Engineer: A tryptophan on one of the target's loops sits among the antibody's heavy-chain side chains. What are the two molecules?

Analyst: The target is a cupin domain-containing protein from Bradyrhizobium, possibly just one domain, and the binder is an antibody Fv. Every structure here is computed, and so is every verdict on whether binding rises, falls or holds.

Engineer: The target's sequence is LAAQPLWRDPDSGYRRRHASPPDAASGIEIIVVDLPAGARVSYSPWGRNAFTQQLLMLVGAVCVHIDAKTVRLRDGDCLDFDVMRAVTFENETKQDARYVIITRRGTSYGKM

The starting binder is VH: EVQLQQSGTVLARPGASVKMSCEASGYSYFEAIFHWVKQRPGQGLEWIGAIFDFEDYTSYIQKFKGKAKLTAVTSTTSVYMELSSLTNEDSAVYYCTLDTQFFPPPYWGQGTLVTVSA VL: EIVLTQSPVTLSVTPGDSVSLSCRASRDITHIVHWFQQTSHESPRLLIKYAKQSVSGIPSRFSGSGSGTDFTLSINSVETEDFGMYFCQQDSSEDSTFGGGTKLEIK

This is the structural model for those sequences.
Amino acid sequence: LAAQPLWRDPDSGYRRRHASPPDAASGIEIIVVDLPAGARVSYSPWGRNAFTQQLLMLVGAVCVHIDAKTVRLRDGDCLDFDVMRAVTFENETKQDARYVIITRRGTSYGKM
Amino acid sequence: EVQLQQSGTVLARPGASVKMSCEASGYSYFEAIFHWVKQRPGQGLEWIGAIFDFEDYTSYIQKFKGKAKLTAVTSTTSVYMELSSLTNEDSAVYYCTLDTQFFPPPYWGQGTLVTVSA
Amino acid sequence: EIVLTQSPVTLSVTPGDSVSLSCRASRDITHIVHWFQQTSHESPRLLIKYAKQSVSGIPSRFSGSGSGTDFTLSINSVETEDFGMYFCQQDSSEDSTFGGGTKLEIK
Repeated sequence: LAAQPLWRDPDSGYRRRHASPPDAASGIEIIVVDLPAGARVSYSPWGRNAFTQQLLMLVGAVCVHIDAKTVRLRDGDCLDFDVMRAVTFENETKQDARYVIITRRGTSYGKM
Repeated sequence: EVQLQQSGTVLARPGASVKMSCEASGYSYFEAIFHWVKQRPGQGLEWIGAIFDFEDYTSYIQKFKGKAKLTAVTSTTSVYMELSSLTNEDSAVYYCTLDTQFFPPPYWGQGTLVTVSA
Repeated sequence: EIVLTQSPVTLSVTPGDSVSLSCRASRDITHIVHWFQQTSHESPRLLIKYAKQSVSGIPSRFSGSGSGTDFTLSINSVETEDFGMYFCQQDSSEDSTFGGGTKLEIK
């Protein structure tokens, strides 16, 4: 755990840790996210749908806003989503949330 | 802390090609899109295109198709832009920026000055 | 291609004035707009992200508003270090674009 890369967003207090080994032949990346109480983070779309992602809730609750829809996730819930649309993750609660993002990297996803 | 370091100033003659680099540091994984931006002296910013972690996954705005070529190494810590058939209008500062899926929007390099003169 | 139109092109003010800079998109980009400052030959500096979200290390006198097609950067009580160029950027689609910029200059 201590050797895994950790990044902290100074704007929101959002933290992400890359749990998967570097250079994994599978191209799968596993990212542990801590989203502080009251925090909100937004992402622009990536243009092409080069990634598919799944989010697994571990601790607490998170709202995921995609377009006009909101999906509320709690312990054990899993959301499958793409990166073609802007997405916002929001922790409306007074407790820190933790979830895992599973994404595929290192594939030739730009080749169609 | 994420930082982007770009290669140094280029002096070139019309008709030549130039290849410049952008290297990310303070950043240990590579779900990233590198963008390139042109700024001529006293002018605004022009988006050129973007490259994902791998060479074959690029996008260019129409004006720069055939002019710019973006490449990357498999480690995704470094990306390159080659400009071909240089003219006076290619004299500009060229910035790289880094856009990641889970980071706030982009980090900027310090820019590479390209000067094209006879 | 999404066109961003910034106005005014130039804004001349005295330190202490409060100002608003406009960015208008050619189509609905929801909230996917960012504001940058460029005060010399240095790289642009991110001021506001996603229309109105604060950025660490940026003075509170900078704020953003708007959604859809009309966006505003507000500077409450301009300081001498604020003079320079301001750009909006959208990345709501595959191709990103910038506005033409607004020059904030001392009167």

H: and L: mark the heavy and light chains, each numbered sequentially, and unprefixed residues are the target's. Each mutant is built on the incumbent, the best design so far, and compared with it.

What would you expect from H:Phe30Trp + H:Phe54Ile + L:Ser56Asp? The phenylalanines rest on Arg105 and Tyr109 respectively, while L:Ser56 lies against Pro10 and hydrogen-bonds to Asp11 through its backbone.

Analyst: Expect weaker binding, with no reliable placement on the target. A carboxylate beside Asp11 could be repelled, but either aromatic replacement might also fit poorly.

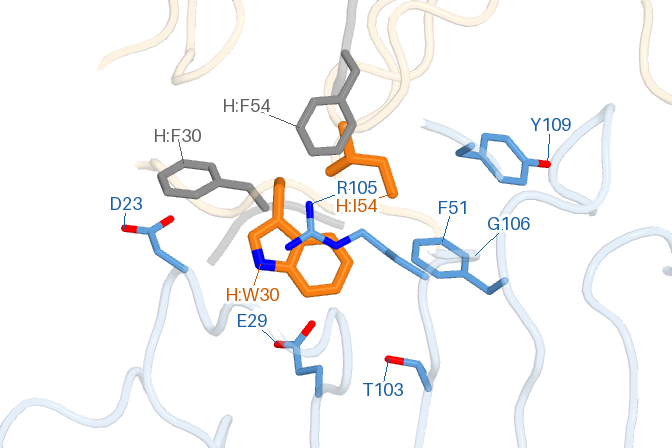
H:Phe30Trp and H:Phe54Ile near Arg105 and Tyr109, with old side chains gray, new ones orange and target residues blue. Each close-up shows one of several predicted models, with close polar atoms joined by dashes; the description keeps to bonds found in a majority of the models.

Engineer: Could H:Tyr57Asp + L:Ser92Tyr boost affinity? H:Tyr57 leans on Arg48, and L:Ser92 grazes Pro45.

Analyst: No, predicted binding stays level, so the incumbent stands. H:Asp57 and L:Glu94 both form salt bridges with Arg48, and L:Tyr92 still only grazes Pro45. Exposed charge pairs may barely repay the water they displace.

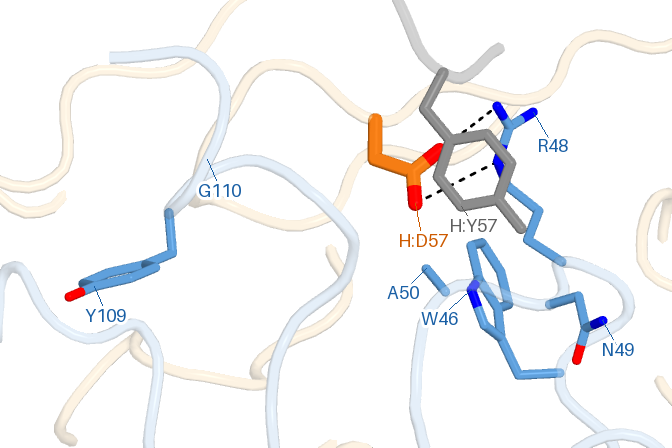
H:Tyr57Asp beside Trp46, Arg48 and Asn49.

Engineer: Does H:Phe102Tyr + L:Ser54Arg make the binder less effective? H:Phe102, in CDR-H3, nestles among Arg16, Ile31, Tyr43, Gln53 and Ile101; L:Ser54 brushes Asp11.

Analyst: No, it is modelled as equally effective. H:Tyr102 hydrogen-bonds to Gln53 but loses both isoleucines, plausibly an even trade. L:Arg54 makes no salt bridge.

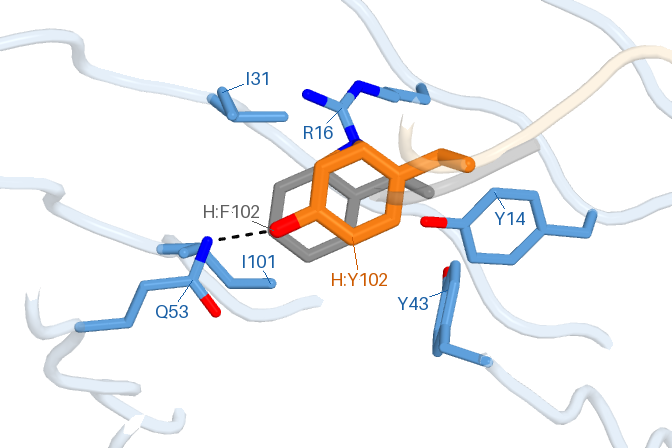
H:Phe102Tyr among Arg16, Ile31, Tyr43 and Gln53.

Engineer: Tell me if H:Tyr57Glu, replacing the ring against Arg48, compromises binding.

Analyst: No, predicted binding is intact, though no better. The glutamate merely skims Asn49, while L:Glu94 picks up contact with Arg48. The ring seems dispensable.

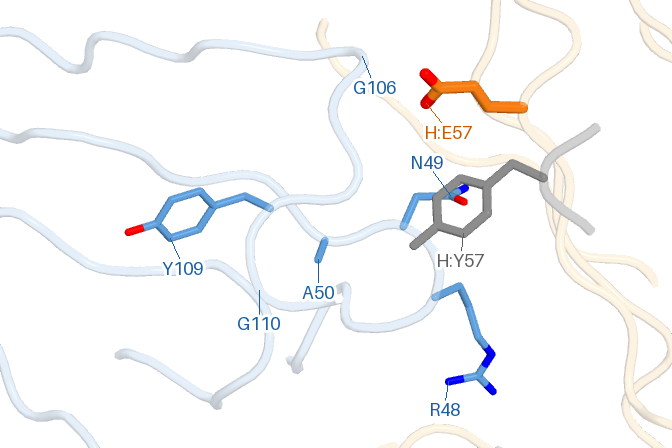
H:Tyr57Glu near Arg48 and Asn49.

Engineer: Is H:Phe102Trp + H:Pro105Arg + L:Lys52Arg favourable or unfavourable? H:Phe102 occupies the pocket by Arg16 and Ile31; the other two have no lasting contact.

Analyst: Favourable, by prediction, and this becomes the incumbent. H:Trp102 lies against Arg16, His18 and Ile31, H:Arg105 just reaches Asp11, and L:Arg52 stays clear. H:Glu55 also pairs with Arg48. The broader indole may suit the arginine and histidine, but its share cannot be separated.

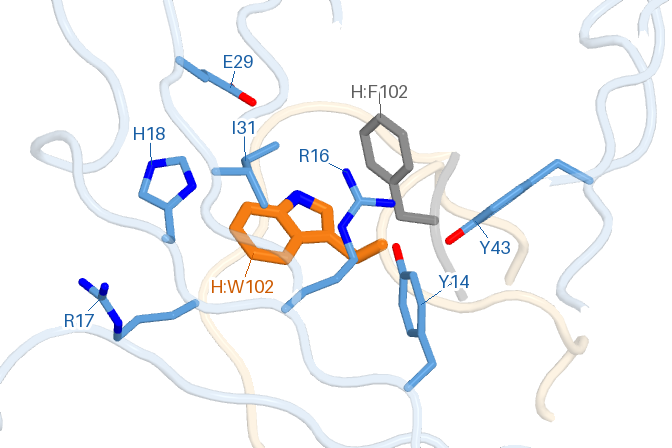
H:Phe102Trp beside Arg16, His18 and Ile31.

Engineer: What would you expect from H:Pro104His? The proline sits against Trp7, Asp9, Val41 and Tyr43.

Analyst: Expect roughly unchanged binding, so the proline stays. Histidine contacts Tyr14, Val41 and Tyr43 and hydrogen-bonds to the last. Losing Trp7 and the H:Glu55 salt bridge may offset that.

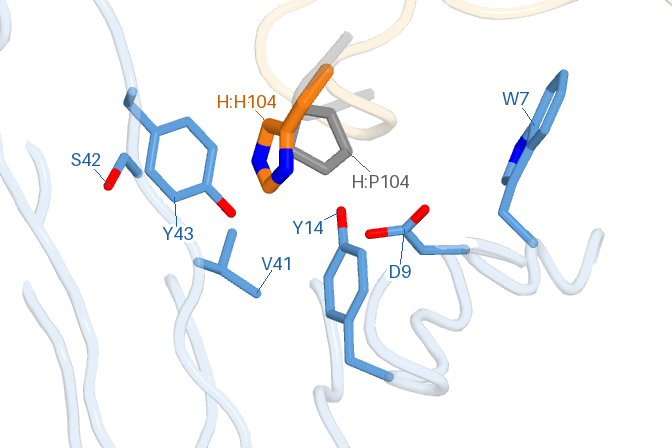
H:Pro104His among Trp7, Tyr14, Val41 and Tyr43.

Engineer: Could H:Gln101Val + L:Val55Lys boost affinity? H:Gln101 presses on Trp46 and Phe51 and hydrogen-bonds to Gln53 and, through its backbone, Arg16. L:Val55 hardly meets Asp11.

Analyst: No, predicted binding drops sharply, and no dependable complex emerges. Valine lacks glutamine's reach and amide, a plausible cause, though the lysine could contribute.

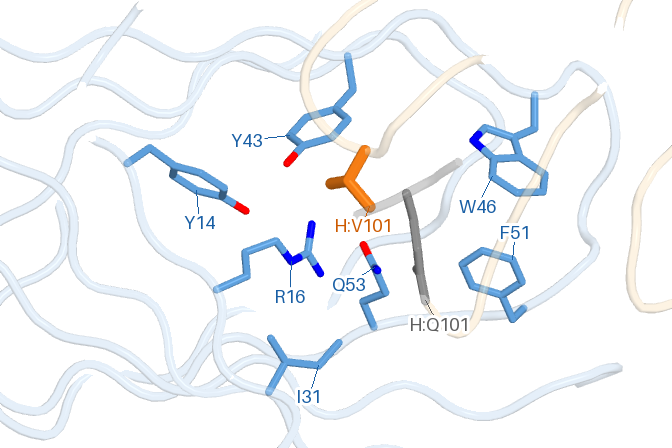
H:Gln101Val, overlaid on the incumbent's pose, near Trp46, Phe51 and Gln53.

Engineer: Does H:Tyr57Leu + H:Phe103Asp + L:Lys49Arg make it less effective? H:Tyr57 contacts Arg48, H:Phe103 rests on Trp7, and the framework residue L:Lys49 forms a salt bridge with Asp11.

Analyst: Yes, far less effective in the prediction, with the binding position uncertain. Position H:57 tolerates other replacements and arginine keeps lysine's charge, so suspicion falls on putting a carboxylate against Trp7. That remains an inference.

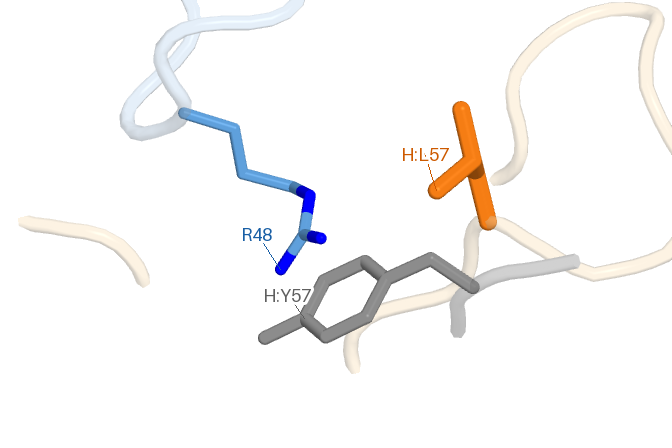
H:Tyr57Leu, overlaid on the incumbent's pose, beside Arg48.

Engineer: Tell me if H:Tyr29Ala + H:Arg105Ala compromises binding. They lightly touch Asp23 and Asp11, respectively.

Analyst: Yes, predicted binding is compromised. Neither alanine holds a contact, and H:Phe54 leaves Trp46. The larger residues may support their loops, or the arginine may offer useful charge near Asp11.

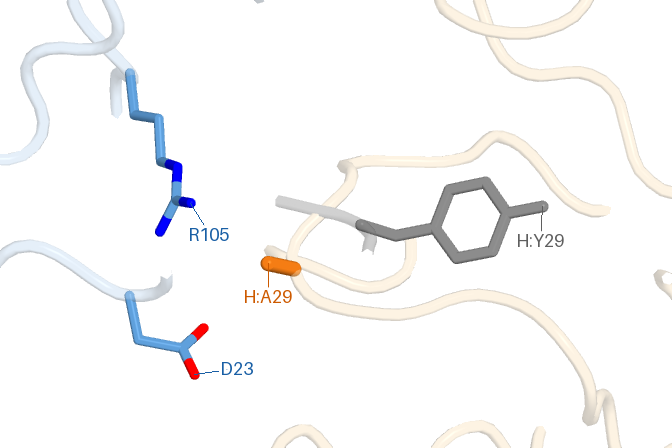
H:Tyr29Ala near Asp23 and Arg105.

Engineer: Is L:Glu94Leu favourable or unfavourable? This CDR-L3 glutamate now only skirts Gly47.

Analyst: Favourable in the model, making a new incumbent. Leucine only brushes Trp46, while H:Gln101 loses Phe51 and H:Trp102 loses Ile31, so contacts don't explain the gain. Perhaps an uncharged side chain is easier to accommodate beside this loop.

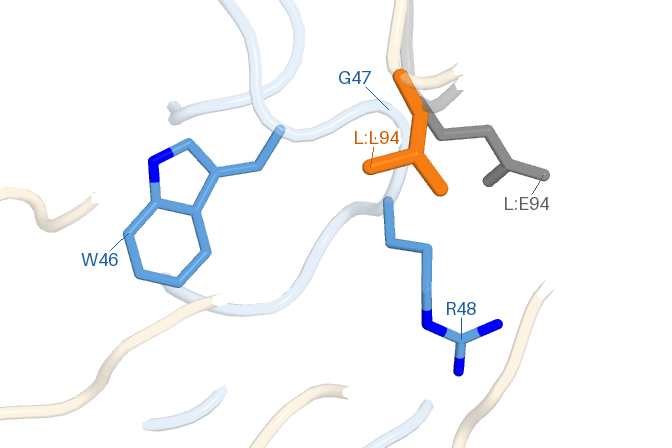
L:Glu94Leu beside Trp46, Gly47 and Arg48.

Engineer: What would you expect from H:Tyr57Asp + H:Asp99Gln? H:Tyr57 still leans on Arg48, and H:Asp99 has slight contact with Trp46.

Analyst: Expect stronger binding, probably; both are carried forward. H:Asp57 pairs with Arg48 as H:Glu55 lets go, and H:Gln99 hydrogen-bonds to the Pro45 backbone. H:Trp102 regains Ile31 and adds a backbone hydrogen bond to Tyr43. The earlier H:Tyr57Asp mutant comes out level, hinting that the glutamine matters, but the background differs and neither is isolated.

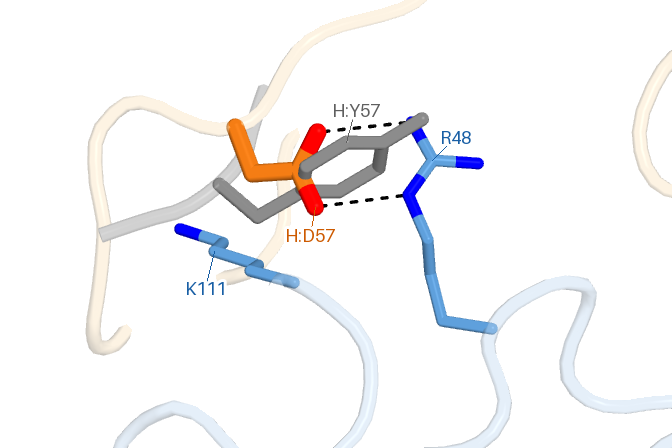
H:Tyr57Asp near Arg48 and Lys111.

Engineer: Could H:Ser28Gly boost affinity? The serine has no persistent target contact.

Analyst: No, computed binding stays level and the serine remains. Glycine makes no contact either, as fits a position outside the interface.

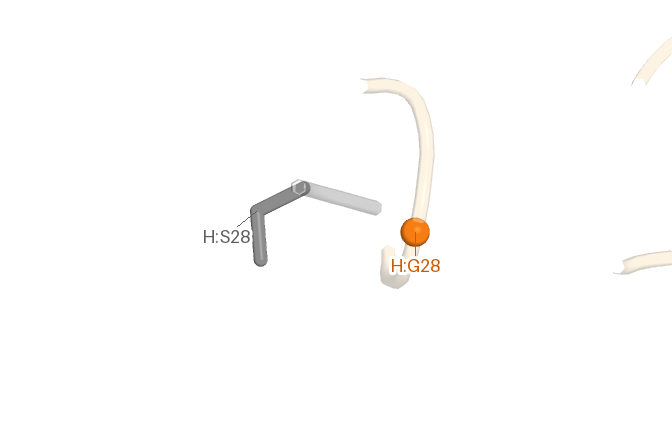
H:Ser28Gly, with no target residue near enough to draw.

Engineer: Does H:Ile33Asn + L:Tyr50Phe + L:Ser56Asp make it less effective? H:Ile33 sits on Trp46. L:Tyr50 runs along Ser42, Tyr43 and Ser44, hydrogen-bonding to Ser44, and L:Ser56 holds Pro10 and Asp11.

Analyst: Yes, predicted binding is much weaker, and the antibody shifts. H:Asn33 scarcely reaches Trp46, L:Phe50 loses Ser44, and L:Asp56 disengages. Lost hydrophobic contact, a missing hydroxyl and charge repulsion could each contribute.

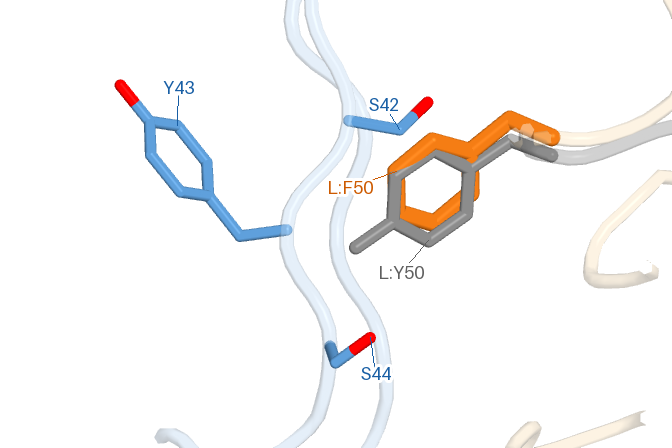
L:Tyr50Phe beside Ser42, Tyr43 and Ser44.

Engineer: Tell me if L:Ser54Lys + L:Val55His + L:Ser92Lys compromises binding. The first two graze Asp11, the third Pro45.

Analyst: Yes, it does in the model. L:His55 meets Asp11 and hydrogen-bonds to it, yet neither lysine finds a salt bridge. The contacts don't account for the decline.

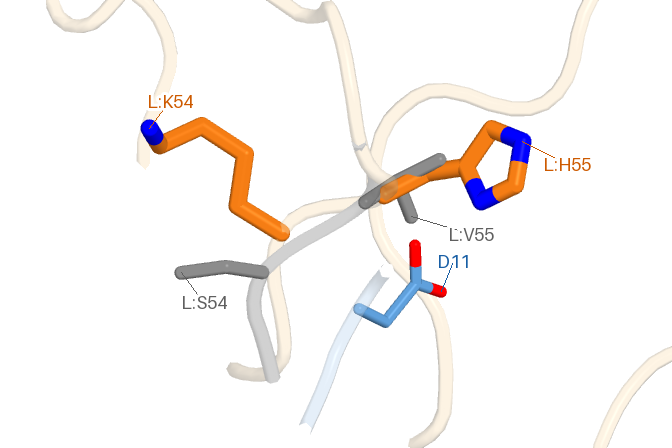
L:Val55His and L:Ser54Lys near Asp11.

Engineer: Is H:Tyr107Lys + L:Lys49Asp + L:Ser92Ala favourable or unfavourable? H:Tyr107 brushes Trp7, L:Lys49 pairs with Asp11, and L:Ser92 skims Pro45.

Analyst: Unfavourable, as computed. H:Lys107 and L:Asp49 lose touch with the target, and L:Ala92 still skims Pro45. H:Arg105 takes over the Asp11 salt bridge, but H:Trp102 loses its packing on Arg16 and H:Phe52 leaves Trp46. Reversing a charge near Asp9 and Asp11 is a plausible cause, though not isolated.

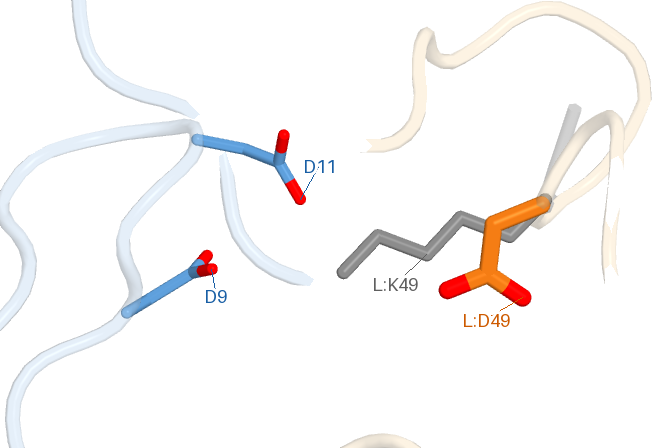
L:Lys49Asp near Asp9 and Asp11.

Engineer: Which design is best overall?

Analyst: The one carrying H:Tyr57Asp + H:Asp99Gln + H:Phe102Trp + H:Pro105Arg + L:Lys52Arg + L:Glu94Leu. It is predicted to bind far better than the start, with a confidently modelled interface.

Its sequence is VH: EVQLQQSGTVLARPGASVKMSCEASGYSYFEAIFHWVKQRPGQGLEWIGAIFDFEDDTSYIQKFKGKAKLTAVTSTTSVYMELSSLTNEDSAVYYCTLQTQWFPRPYWGQGTLVTVSA VL: EIVLTQSPVTLSVTPGDSVSLSCRASRDITHIVHWFQQTSHESPRLLIKYARQSVSGIPSRFSGSGSGTDFTLSINSVETEDFGMYFCQQDSSLDSTFGGGTKLEIK

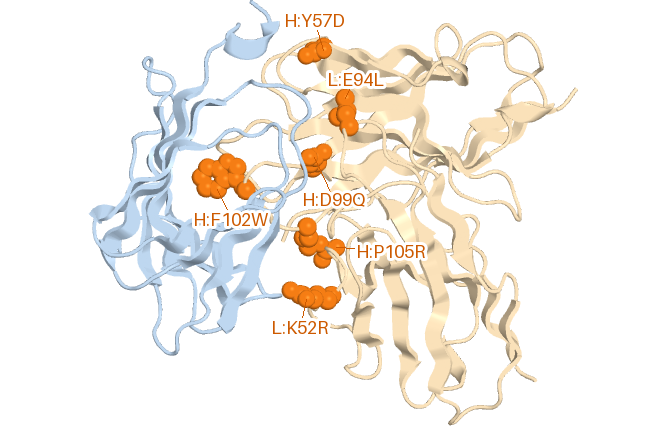
The final complex, with the target pale blue, the binder pale orange and side chains differing from the start as orange spheres.

Engineer: So what does this target want from a binder?

Analyst: The predictions favor covering Trp46 with hydrophobic side chains at H:33 and H:52, with glutamine at H:101 alongside. They favor a large aromatic at H:102 against Arg16, His18 and Ile31, and nonpolar rings at H:103 and H:104 against Trp7. Along the Ser42 to Pro45 stretch, the best design offers hydrogen bonds from L:Tyr50, L:Gln53, L:Asp91 and H:Gln99, and just beyond it leucine beats glutamate at L:94.

Charges are mostly matched: H:Glu31, H:Glu55 and H:Asp57 meet Arg105, Lys111 and Arg48, while L:Lys49 meets Asp11. An extra salt bridge or hydrogen bond does not guarantee a predicted gain, however.

The warnings come from combined substitutions, so they are less certain. The predictions argue against acids at L:49 or L:56 near Asp11, charge at H:103, shortening H:Gln101, trimming H:Tyr29 and H:Arg105 together, making H:33 polar, and removing the hydroxyl of L:Tyr50.